The starting design is an 86-residue minibinder that lays its second and third helices against a mostly helical face of its target, a STAS domain-containing protein from Streptomyces. All structures described here are computed, and every effect on binding is a prediction drawn from them, not a measurement.

Target sequence: MEAPRVTVDAETDGVCVVACSGEFDQDTVGLLRDACERETTGAQLLVLDVRGVTFADSSFLNALIRLRHTRPLALAGPLPAQLHRLLNLTGAIALFEVREAGAA

Starting design: SRREEIAREILRLLLEEAERMREEGEIGEPSYEVVVIAIKHAGKLPSPEDFEDAVRFIMRMMANASPLPEEFKRRIEELLRELRGL

Co-folded model of the target and the binder:
Amino acid sequence: MEAPRVTVDAETDGVCVVACSGEFDQDTVGLLRDACERETTGAQLLVLDVRGVTFADSSFLNALIRLRHTRPLALAGPLPAQLHRLLNLTGAIALFEVREAGAA
Amino acid sequence: SRREEIAREILRLLLEEAERMREEGEIGEPSYEVVVIAIKHAGKLPSPEDFEDAVRFIMRMMANASPLPEEFKRRIEELLRELRGL
Repeated sequence: MEAPRVTVDAETDGVCVVACSGEFDQDTVGLLRDACERETTGAQLLVLDVRGVTFADSSFLNALIRLRHTRPLALAGPLPAQLHRLLNLTGAIALFEVREAGAA
Repeated sequence: SRREEIAREILRLLLEEAERMREEGEIGEPSYEVVVIAIKHAGKLPSPEDFEDAVRFIMRMMANASPLPEEFKRRIEELLRELRGL
């Protein structure tokens, strides 16, 4: 079991990168919500790096949807397999722009 | 077909319950919107295995917001079992 972590990179050109790693559920998703509320308020685009997410559930999906609803949001992939399956099964993958991290 | 009829009934029951939960304040609007999207998307899944997986995940999404009635859960499970028997 991996402890959840959320880190926010310094804003560059209106973009904040928020890196998520570990397991996110109803007990831990608050880390993401709190980080975004406190540390990314001025960003014109939020890029959520989800490559380190090892487990996500409906609480995590709800947090992503909430962020997307209130601000421009992209995900940095490749999406971890469990999260990718979640987004595909729900059709929610169509709601998000997924950027390939490290793509040339 | 009989498979399609059972699947439609499952999706109808899911939507009905999600709407009740929204009306009663048991699920927030962003979560409700995703649940509705997932229900509609599940109806387009060609694989019976993927359909069942989607239904179970939708139920988990709803249960994370508020406990689901036991009668509702039992009915969905009954229909899924019937669907598997086809």

Along the binder's second helix, P30 rests on target R66, and S31 hydrogen-bonds to target N62. Binder V34, I37 and A38 cover a patch formed by target L61, I65, L95 and T90, while binder H41 reaches the target's N88, T90 and G91. On the third helix, D50 and D53 form salt bridges with target R85, and F57 sits among target D57, S58, L86 and T90. Farther along, binder M61 and N64 meet target S58 and S59, respectively. Each variant is made from, and compared with, the best design so far, called the current lead.

Were the binder to take on R60Y, the predicted result would be a loss of binding. Binder R60, on the third helix, only grazes target S58. The tyrosine variant cannot be placed on the target with confidence, so its contacts offer no explanation, although a rigid ring may be harder to accommodate here than a flexible arginine. The starting design remains the lead.

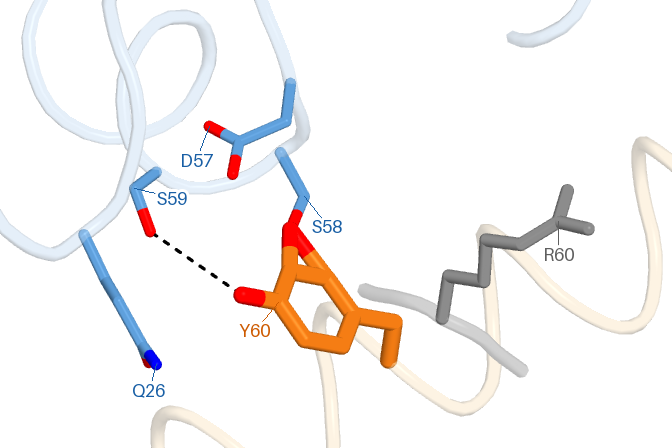
R60Y near target Q26, D57, S58 and S59, with the old side chain in gray, the new one in orange and target residues in blue. In every panel, a dashed line is a polar contact in that particular model; the text goes by what most predictions agree on, which may be fewer bonds.

Against the current lead, the F57Y variant ties on predicted affinity. The tyrosine stays against target L86, adds target L89 and makes a backbone hydrogen bond to target S58, but gives up the packing on target D57 and T90. Nearby, binder H41 and L45 gain contact with target L89 as binder D53 loses it. These exchanges appear to cancel, and the change is not kept.

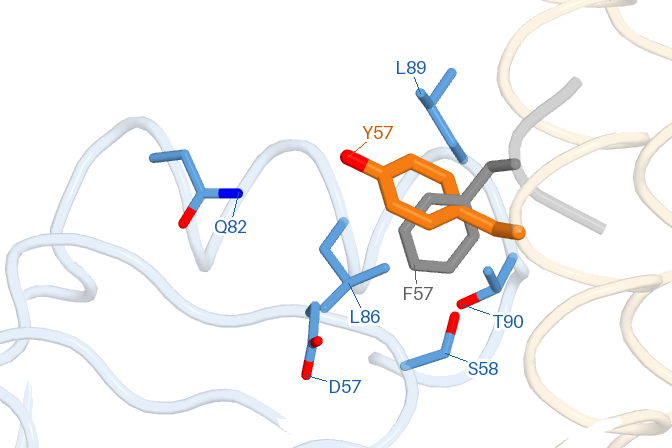
F57Y among target D57, S58, Q82, L86, L89 and T90.

For D50E, the model expects binding to hold. The longer glutamate loses the salt bridge to target R85 and only brushes target L89. The bridge from binder D53 to R85 also disappears, as does the hydrogen bond from binder N64 to target S59. The tie suggests that these polar links contribute little in this setting, perhaps because water competes for them. The lead keeps D50.

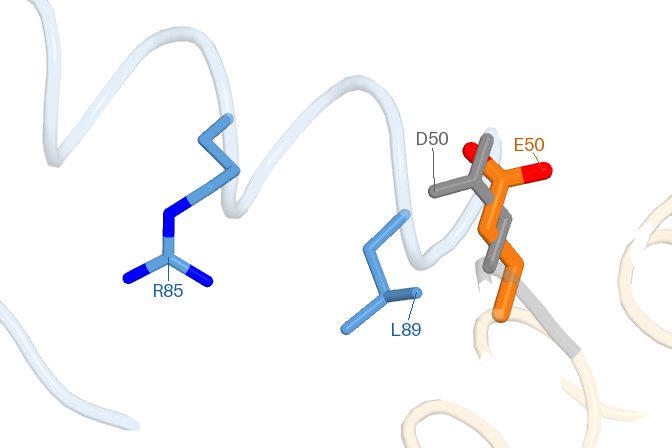
D50E beside target R85 and L89.

If the binder took on S31I, the result would be a large improvement in predicted binding. The serine, on the second helix, hydrogen-bonds to target N62, whereas isoleucine lies across target N62, I65 and R66. Its branched hydrocarbon can cover both I65 and the carbon portions of the polar neighbors, which probably outweighs the lost hydrogen bonding. Elsewhere, binder V34 reaches target L95, and binder R60 and M61 gain backbone hydrogen bonds to target S58 and N62, respectively. S31I is carried forward.

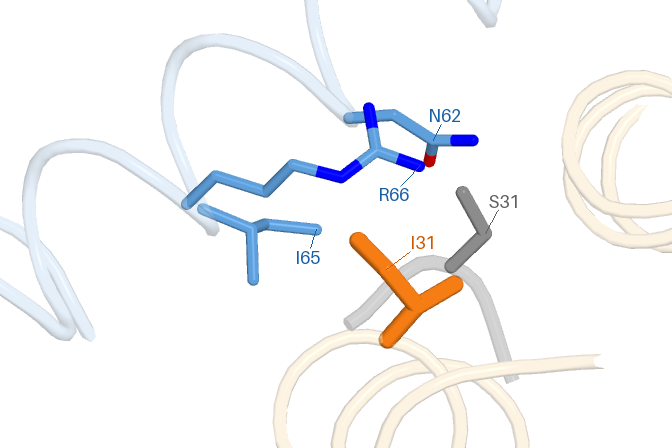
S31I against target N62, I65 and R66.

Set against the current lead, the H41T variant draws level on computed affinity. Threonine lacks the histidine's hydrogen bond to the backbone of target N88 but still rests on target T90 and G91, and binder I37 now touches G91 as well. That hydrogen bond therefore seems dispensable. With nothing gained overall, H41 stays.

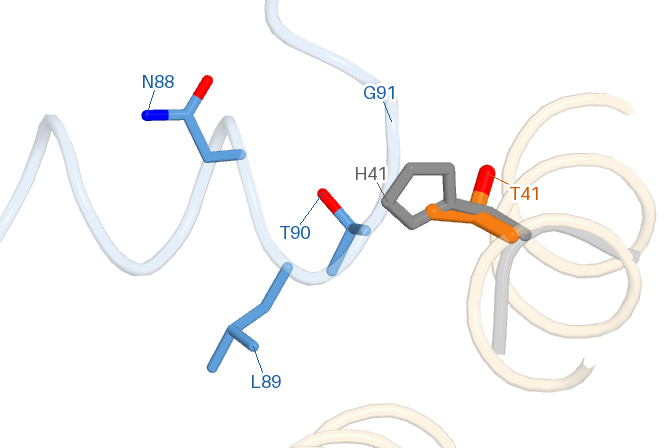
H41T alongside target N88, L89, T90 and G91.

For D53V, binding is expected to fall. Valine preserves the aspartate's contact with target L89 but cannot pair with target R85. Removing a negative charge beside that arginine is the likely cost. Since D50E breaks the same bridge without penalty, the nearby charge may matter more than an exact pairing, and valine's poor fit to helices could also contribute. The change is dropped.

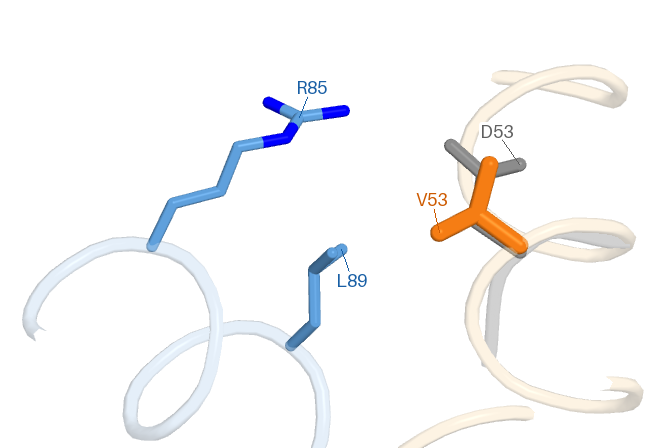
D53V next to target R85 and L89.

Were the binder to adopt D53E, its modeled binding would be essentially unchanged. Glutamate retains both the salt bridge to target R85 and the packing against target L89. Read alongside the valine result, this suggests that the position prefers an acid but tolerates either length. The lead retains D53.

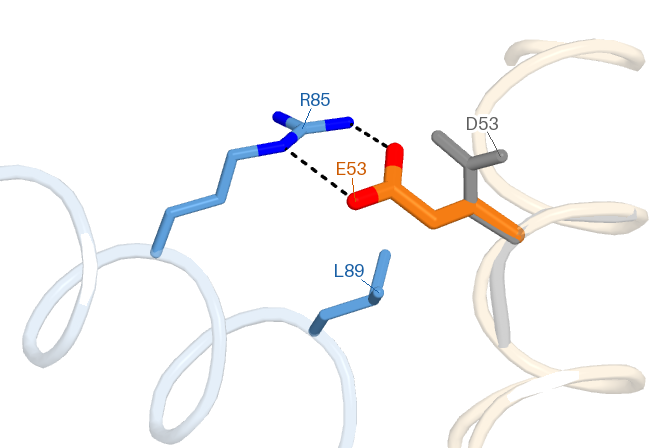
D53E next to target R85 and L89.

Against the current lead, the P30F variant loses heavily on predicted affinity. In the lead, this proline on the second helix now lies against target H69. With phenylalanine, no reliable bound arrangement emerges, so the cause is uncertain. The large ring may crowd the target helix, or the binder may depend on proline to shape its own backbone. P30 is retained.

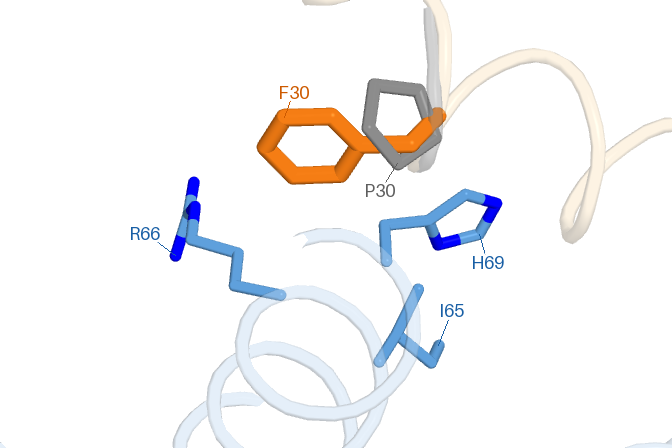
P30F near target I65, R66 and H69.

For F57I, the model expects binding to rise. The lead's phenylalanine contacts target D57, S58, L61, L86 and T90. Isoleucine concentrates its packing on target L86, L89 and T90 and makes a backbone hydrogen bond to target S58. Binder H41 also gains contact with L89, while binder D53 and A54 ease away from it and binder R60 loses its bond to S58. Tyrosine also reaches L89 and bonds to S58, in an earlier lead and without benefit, so the gain plausibly reflects how a compact aliphatic side chain fits this patch. F57I joins S31I in the lead.

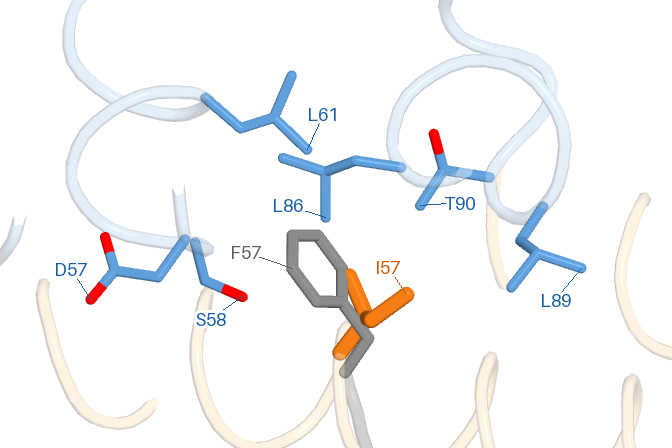
F57I among target D57, S58, L61, L86, L89 and T90.

Should the binder take on I57V, the prediction is for no real change in binding. Valine, shorter by a carbon, keeps target L86 and T90 but loses target L89 and the hydrogen bond to target S58. Binder D53 and A54 return to L89 as binder H41 leaves it, which may compensate. Either branched side chain seems to suit the site, and I57 stays.

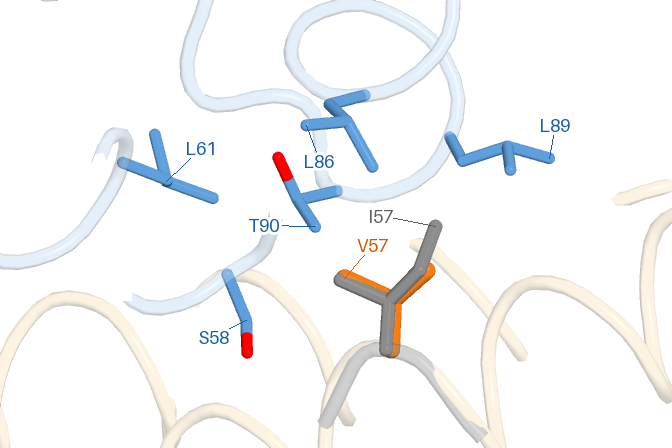
I57V among target S58, L61, L86, L89 and T90.

Compared with the current lead, the A54Q variant loses by a wide margin on modeled affinity. The alanine, on the third helix, makes only glancing contact with target L89. Glutamine presses against target L89 and T90 and hydrogen-bonds to their backbone, but binder I57 loses target T90 and binder V34 loses target L95. The longer side chain may act as a wedge, making polar contacts at the expense of the surrounding hydrophobic packing. It is not carried forward.

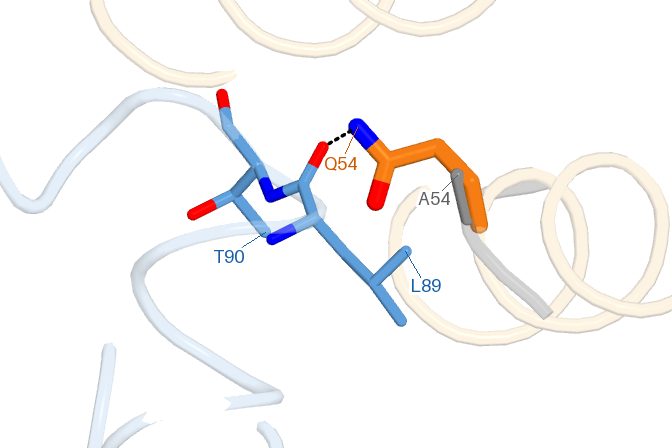
A54Q facing target L89 and T90.

For A54Y, the model expects binding to fall sharply. A bulky ring replaces the methyl group that skims target L89, and the resulting complex is too uncertain for contacts to be read. With both glutamine and tyrosine faring so poorly, the simplest inference is that the position has little spare room. A54 remains.

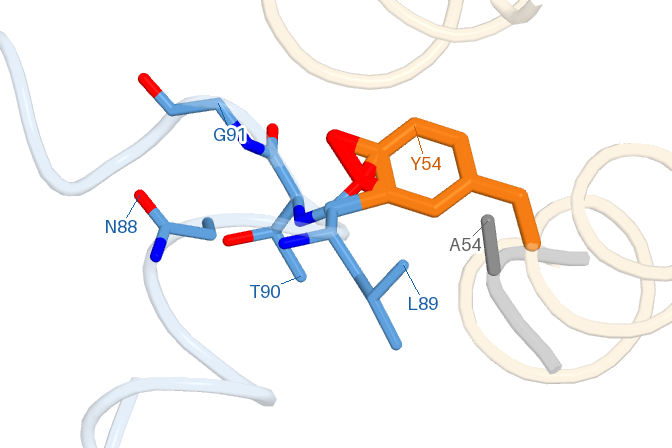
A54Y near target N88, L89, T90 and G91.

Were the binder to acquire R60G, the result would be an improvement in predicted binding. Arginine and glycine alike make only marginal contact with target S58. Elsewhere, binder N64 settles against target N62, and binder I37 parts from target L95. These contacts do not clearly explain the gain. Removing the side chain may let this part of the third helix seat more comfortably, a reading that also fits the loss with tyrosine. R60G is added to the lead.

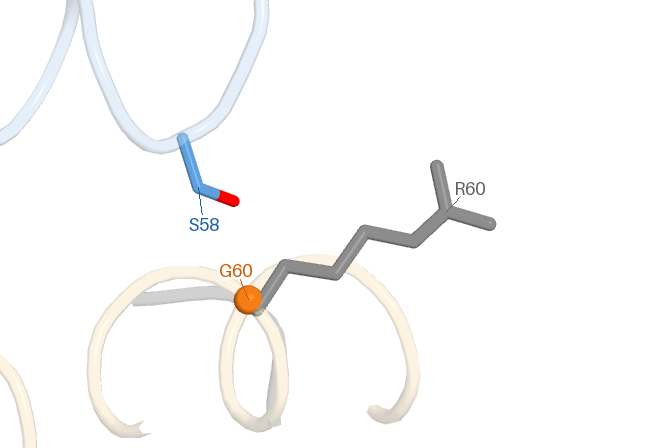
R60G opposite target S58.

Against this updated lead, the D50E variant again ties on computed affinity. Here the aspartate both bridges to target R85 and lies against target L89, and glutamate keeps only the L89 contact. The same outcome in a different background supports the view that this particular bridge is not essential. D50 is left in place.

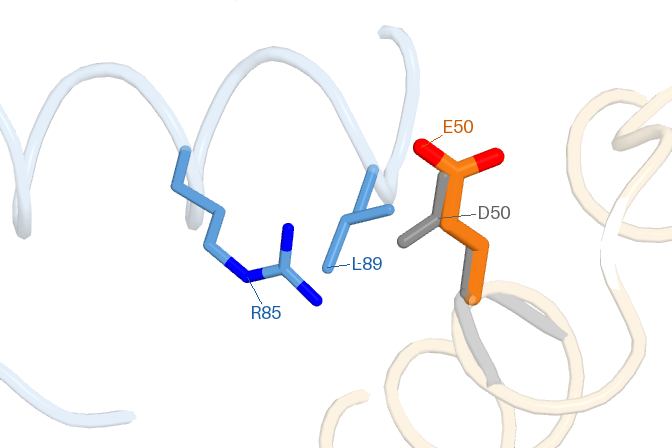
D50E beside target R85 and L89.

For L45F, binding is predicted to hold. The leucine reaches target L89 from the loop between the binder's second and third helices, whereas phenylalanine finds no consistent partner on the target. The loop contact appears to be peripheral, and the lead keeps L45.

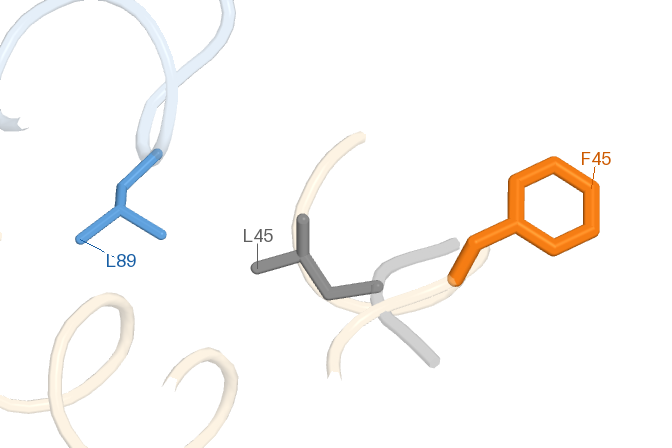
L45F near target L89.

If the binder took on H41L, its expected binding would stay about the same. Histidine hydrogen-bonds to the backbone of target N88 and lies along target L89, T90 and G91. Leucine only skims T90 and G91, and binder V34 loses its contact with target L95. As with threonine, the tie implies that the histidine contributes less than its contacts would suggest. The change is not adopted.

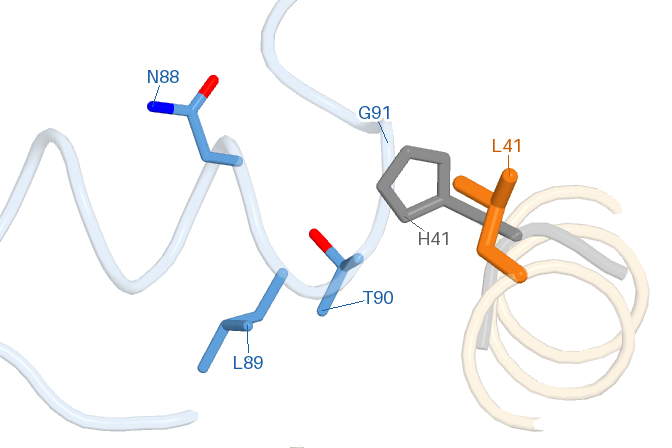
H41L alongside target N88, L89, T90 and G91.

The best design of the series carries S31I/F57I/R60G. It is predicted to bind far better than the starting design, and its interface is modeled with confidence.

Final design: SRREEIAREILRLLLEEAERMREEGEIGEPIYEVVVIAIKHAGKLPSPEDFEDAVRIIMGMMANASPLPEEFKRRIEELLRELRGL

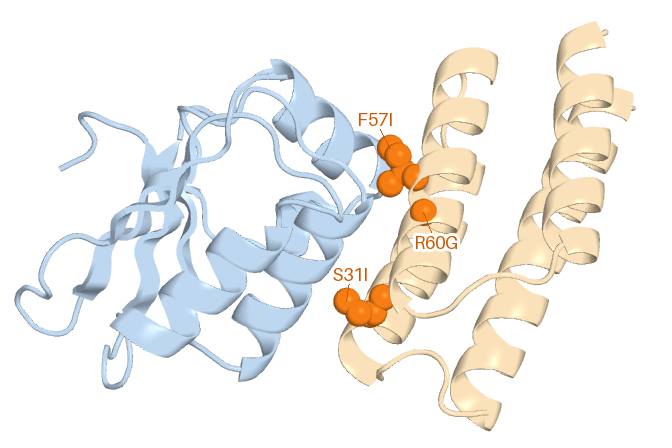
The whole final complex, with the target in pale blue, the binder in pale orange and the changes S31I/F57I/R60G as orange spheres.

Against this target, the predictions favor a branched aliphatic side chain on each contacting helix. Isoleucine at binder position 31, across target N62, I65 and R66, gives the largest predicted gain. Isoleucine at binder position 57 suits target L86, L89 and T90, with valine doing about as well. Binder V34, A38, M61 and N64 complete the modeled interface, although their individual worth is untested. Near target R85, the predictions favor an acid of either length at binder position 53, while binder positions 41, 45 and 50 tolerate the replacements tried without benefiting from them.

Around these contacts, the predictions favor small residues on the binder: proline at 30, alanine at 54 and glycine at 60. They argue against the aromatic rings tried at those positions, against exchanging the acid at 53 for valine, and against lengthening the side chain at 54, even when that adds hydrogen bonds to the target.